# Nanobody mutations against the UPF0235 protein SAMN05428979_3401

The binder covers a mostly helical surface of the alphaproteobacterial UPF0235 protein SAMN05428979_3401, where charged side chains lie beside leucines and short stretches of loop. Structures and binding outcomes here are all computed, and none has been tested experimentally.

Target: MNARSPRPFEQVAGGGLRLRVRVTPKAAHDRVDGVVTRDDGLCVLKLRVRAVPDKGAANRAVIAFVARLLGLPKRDVRLVSGAAARVKLLELDADAQELAARLCSICDRAG

Starting nanobody: DVQLQASGGGSVQAGGSLRLSCVASQNLSDIWSVGWYRQVPGSQRERVALIVDGGIFYAGSVEGRFTISRDNAKNSIYLQMNNLKPEDSAVYYCRARDDNVYWGQGTQVTVSS

Numbering runs sequentially along each chain, not by an antibody scheme. Mutations are always in the binder. Each variant is made from, and compared with, the current lead, initially the starting nanobody.

## W32L

W32, in CDR1, rests against target L70, E98 and R102. Does W32L move predicted binding up, down, or leave it flat?

Prediction: Down. The variant has no reliable docked position. Leucine probably covers too little of the surface spanned by tryptophan's broad ring.

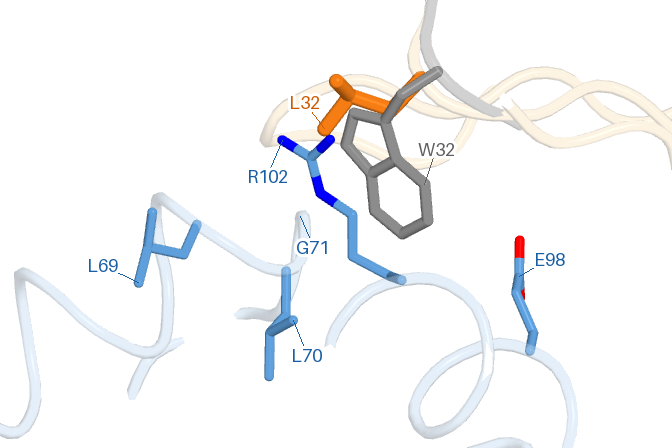
W32L overlaid on the lead's pose near target L70, E98 and R102, with the old side chain gray, the new one orange and target residues blue. Each close-up shows one of several predicted models, with close polar atoms joined by dashes; the text goes by what most predictions agree on, which may be fewer bonds.

## R97H

R97, in CDR3, forms a salt bridge with target E98 and hydrogen bonds to the backbone of L70 and G71. Is R97H bad news for predicted binding?

Prediction: Yes, it's bad news. The binder's placement becomes uncertain. Histidine, shorter and mostly neutral, is unlikely to link those partners.

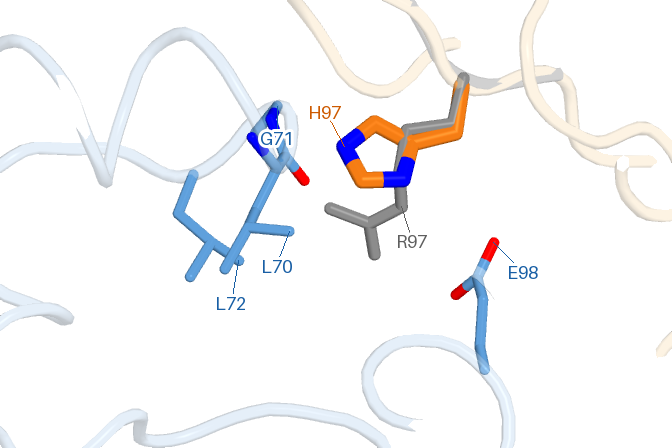
R97H overlaid on the lead's pose near target L70, G71 and E98.

## R97F

Binder R97 also lies against target G71 and E98. How does R97F alter the modelled interaction?

Prediction: It is diminished. No dependable complex emerges. Phenylalanine offers a packing surface, but no charge or side-chain hydrogen bond donors.

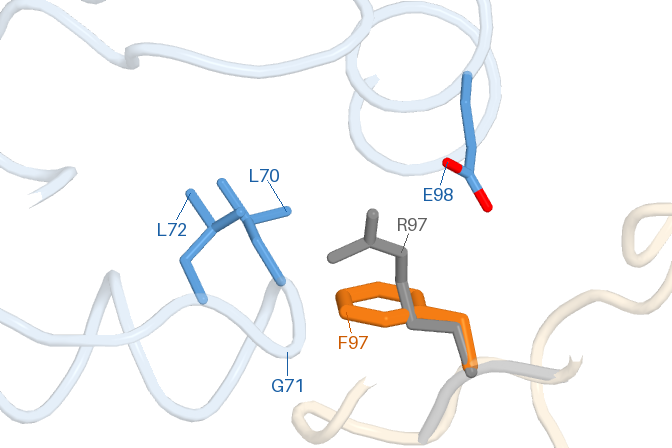
R97F overlaid on the lead's pose near target L70, G71 and E98.

## W32T

Binder W32 spans target L70, E98 and R102. Up, down, or flat: what is expected of binding with W32T?

Prediction: Down. The docking is uncertain. Polar threonine, like nonpolar leucine, is smaller than tryptophan, suggesting that ring area matters.

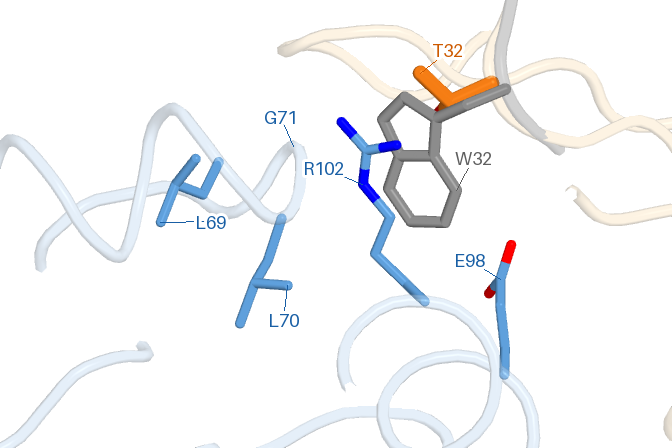
W32T overlaid on the lead's pose near target L70, E98 and R102.

## R97M

Binder R97 connects target E98 with the backbone around G71. Is R97M bad news for modelled binding?

Prediction: Yes, it is. The binder finds no clear placement. Methionine is long and flexible, so reach without arginine's charged tip appears insufficient.

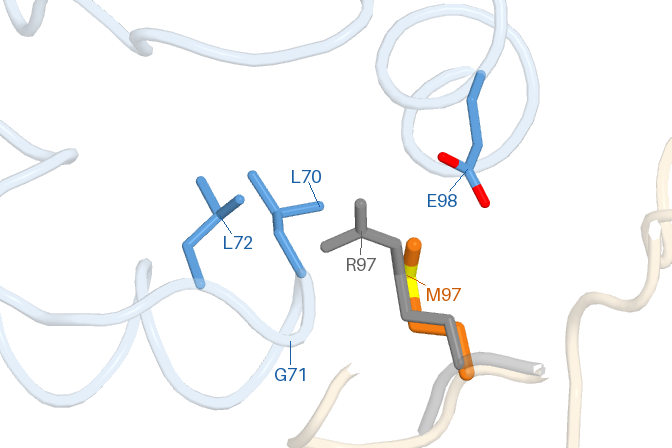
R97M overlaid on the lead's pose near target L70, G71 and E98.

## S33H

S33, in CDR1, hydrogen bonds to target E98. What does S33H do to the predicted interaction?

Prediction: It weakens it. The arrangement of the complex is unresolved. Histidine can donate a hydrogen bond, but may not fit where a small hydroxyl does.

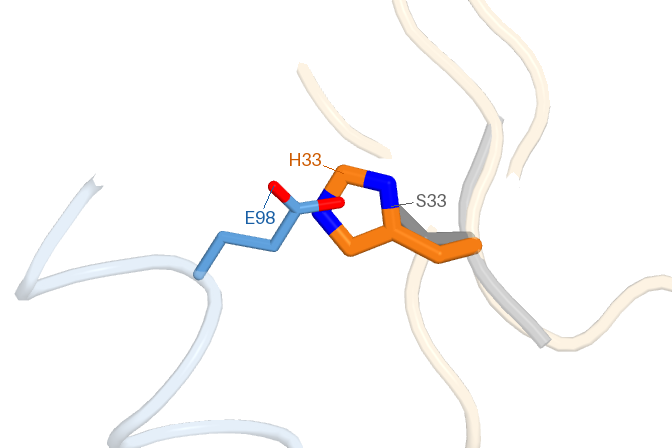
S33H overlaid on the lead's pose near target E98.

## L50K

L50, in CDR2, leans on target E98. With L50K, is computed binding up, down, or flat?

Prediction: Down. No trustworthy pose results. Binder R95 and R97 already pair with E98, so another charge may not repay the loss of leucine's nonpolar fit.

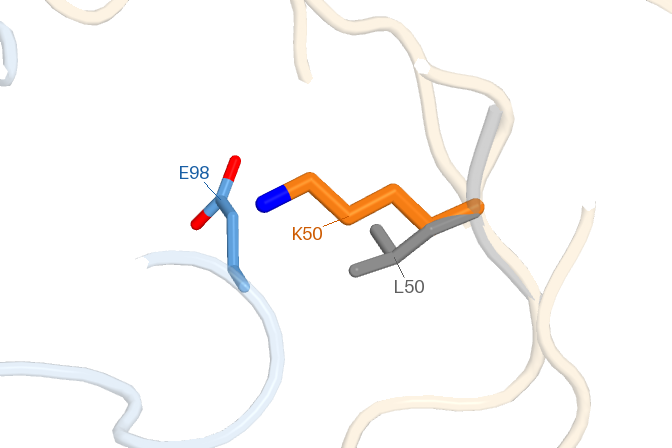
L50K overlaid on the lead's pose near target E98.

## N100G

N100, in CDR3, only grazes target G71. Is N100G bad news for predicted binding?

Prediction: No, it's very good news, and this variant becomes the current lead. G100 still just brushes G71, so contacts do not explain the large gain. Glycine may let CDR3 turn more comfortably.

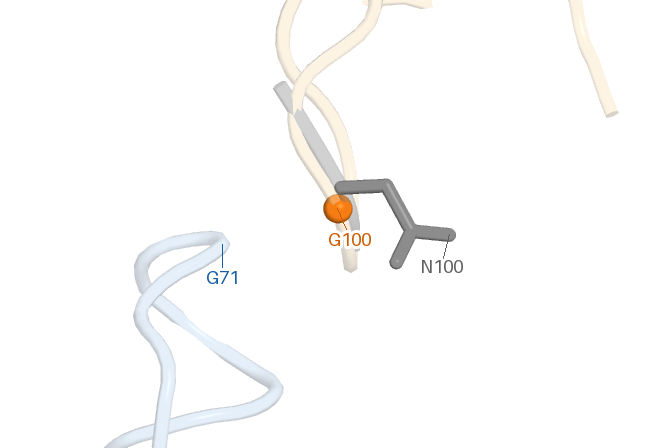
N100G beside target G71.

## V52M

V52, in CDR2, nestles against target E98, A101 and R102. How does V52M change the computed interaction?

Prediction: It is greatly diminished. The variant lacks a convincing docked position. The longer methionine probably crowds the target's helix.

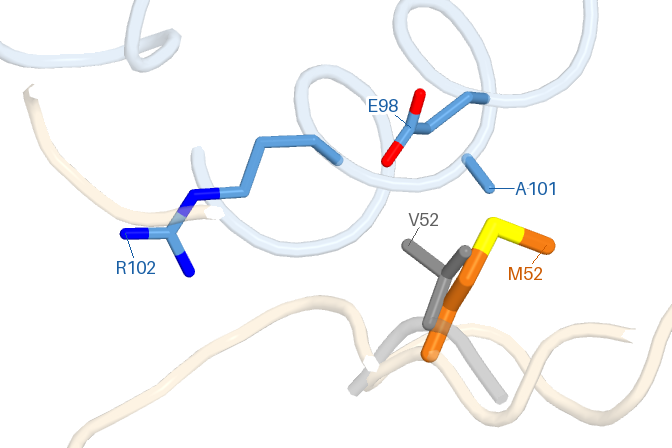
V52M overlaid on the lead's pose near target E98, A101 and R102.

## D98G

Binder D98, in CDR3, makes a backbone-to-backbone hydrogen bond with target G71. Does D98G send predicted binding up, down, or leave it flat?

Prediction: Up, and the current lead now carries N100G+D98G. The backbone bond survives, and binder S33 settles against target E98. Binder D53 loses its salt bridge to target R109, and binder R97 its packing against G71. The aspartate side chain seems dispensable, and glycine may ease the loop's geometry.

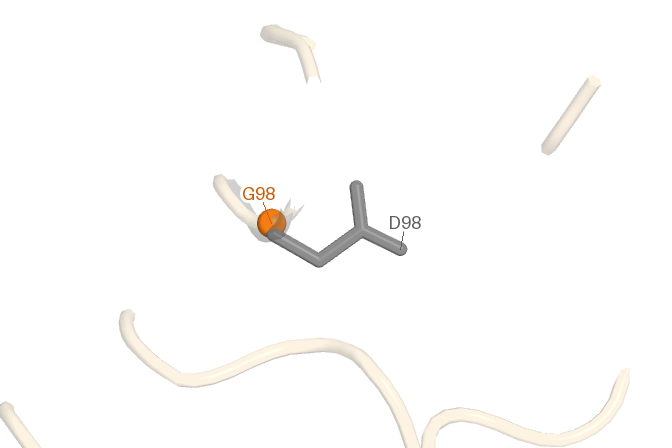
D98G, with no target residue close enough to draw.

## D30G

D30, in CDR1, has no lasting contact with the target. Is D30G bad news for computed binding?

Prediction: No, neither good nor bad, so D30 stays. Glycine makes no lasting contact either, consistent with a position outside the interface.

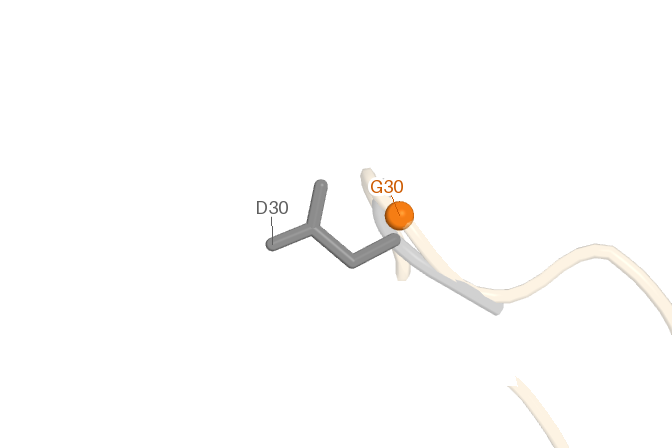
D30G, with no target residue close enough to draw.

## R97Y

In the current lead, binder R97 pairs with target E98 and hydrogen bonds to the G71 backbone. How does R97Y alter the predicted interaction?

Prediction: It is sharply diminished. The pose becomes unreliable. Tyrosine can donate a hydrogen bond but, like the earlier replacements, presumably cannot combine arginine's reach and charge.

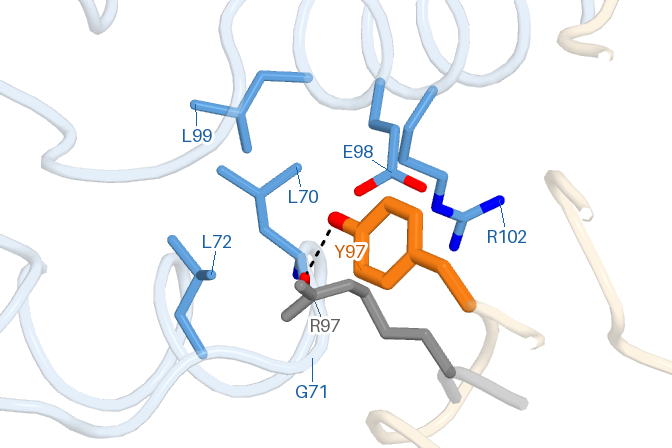
R97Y near target L70, G71, E98 and R102.

## V52D

Binder V52 sits against target E98, A101 and R102. Up, down, or flat: how does V52D affect modelled binding?

Prediction: Far down. No credible complex forms. Although target R102 is near, aspartate would put a charge against A101 and beside acidic E98. Together with V52M, this suggests a need for something both compact and nonpolar.

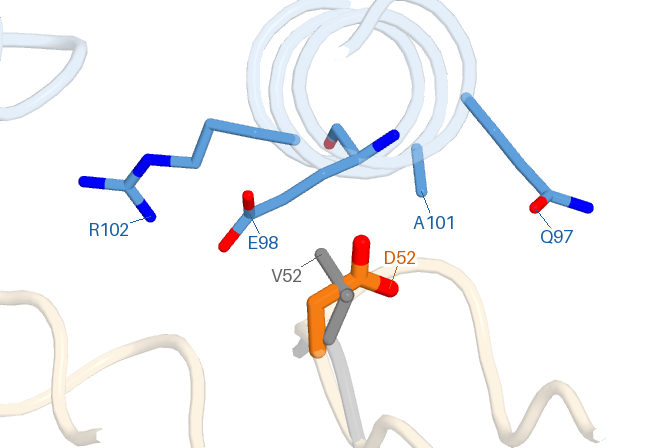
V52D overlaid on the lead's pose near target E98, A101 and R102.

## G55K

G55, in CDR2, makes no persistent contact with the target. Is G55K bad news for predicted binding?

Prediction: No, it's good news, and the current lead becomes N100G+D98G+G55K. Lysine makes no persistent contact either, leaving the gain unexplained. An effect on loop shape or overall charge is possible.

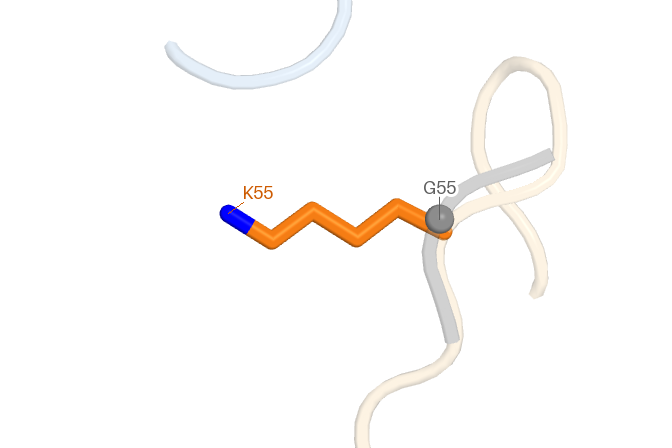
G55K, with no target residue close enough to draw.

## L50N

Binder L50 rests against target E98. What does L50N do to the modelled interaction?

Prediction: It diminishes it. Asparagine only skims E98, so the loss of leucine's close nonpolar packing is the likely cost.

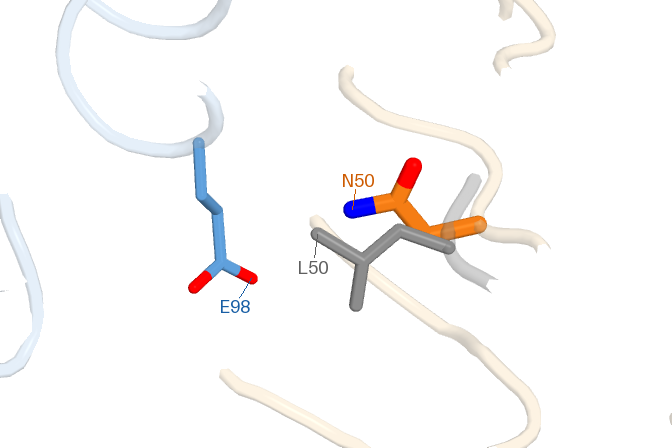
L50N beside target E98.

## L50R

Binder L50 contacts target E98, next to where the framework's R47 engages target D95 and Q97. With L50R, is predicted binding up, down, or flat?

Prediction: Down. R50 forms a salt bridge with target D95 and a hydrogen bond to Q97, while binder R97 regains its bond to the target's L70 backbone. However, binder R47 loses its hydrogen bond to Q97, binder D53 its bond to target S105, and binder V52 its contact with target R102. The new bonds apparently do not make up for these losses and leucine's packing.

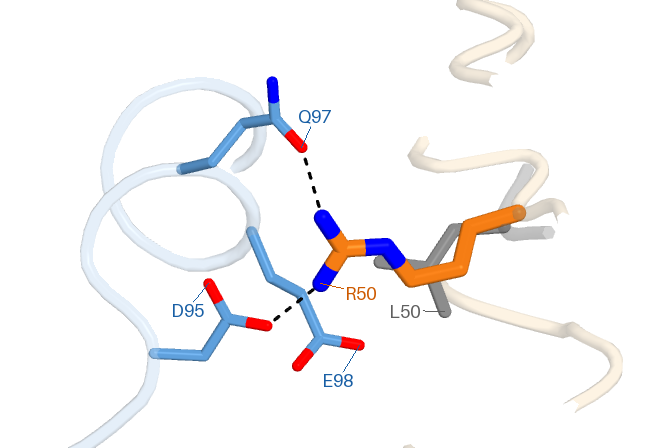
L50R near target D95, Q97 and E98.

## V101L

Binder V101, in CDR3, makes only glancing contact with target G71. Is V101L bad news for computed binding?

Prediction: No, neither good nor bad, so V101 stays. Leucine's contact is just as faint, suggesting that the extra carbon finds nothing to fill.

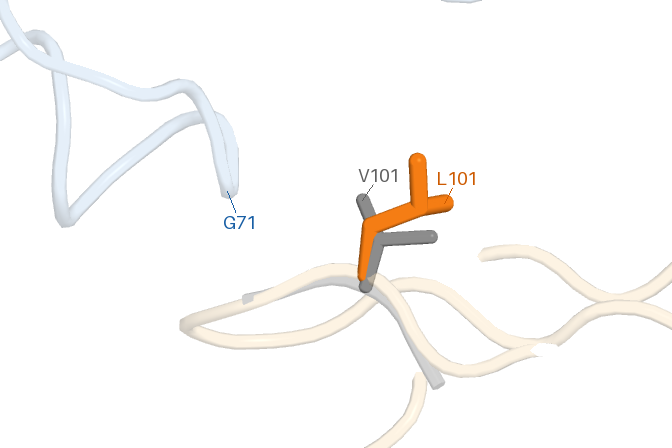
V101L beside target G71.

## The resulting design

The best design is G55K+D98G+N100G. It is predicted to bind far better than the starting nanobody, with a confidently modelled interface that again includes the salt bridge from binder D53 to target R109.

Final nanobody: DVQLQASGGGSVQAGGSLRLSCVASQNLSDIWSVGWYRQVPGSQRERVALIVDGKIFYAGSVEGRFTISRDNAKNSIYLQMNNLKPEDSAVYYCRARGDGVYWGQGTQVTVSS

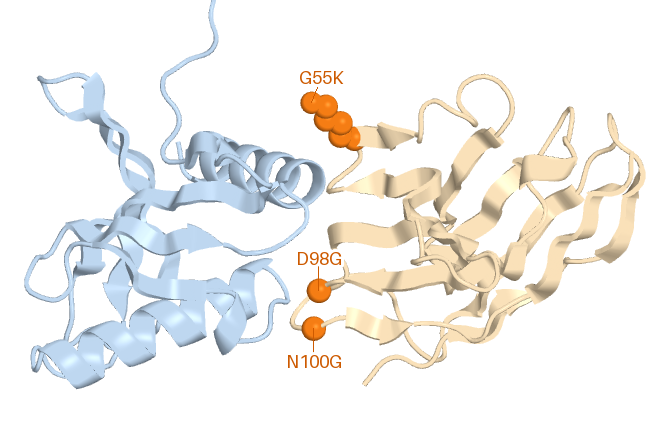
The whole final complex, with the target pale blue, the binder pale orange and the changed side chains as orange spheres.

## What this target wants from a binder

The predictions favor an interface built around target E98. On the binder, R95 and R97 form salt bridges to it, and R97 also reaches the target's G71 backbone. A small hydroxyl at binder position 33 hydrogen bonds to E98. Nonpolar cover comes from a broad ring at 32, leucine at 50 and a compact valine at 52.

Around this core, binder R47 engages target D95 and Q97, binder D53 meets target R102, S105 and R109, and binder F57 lies against target Q97 and A101. These positions and R95 are never varied, so their importance is inferred from contacts alone.

The predicted gains come from glycine at binder positions 98 and 100 and lysine at 55, none of which adds a side-chain contact of its own. The predictions argue against shrinking W32, enlarging S33, putting polar or charged residues at 50, lengthening or charging V52, and giving up the arginine at 97.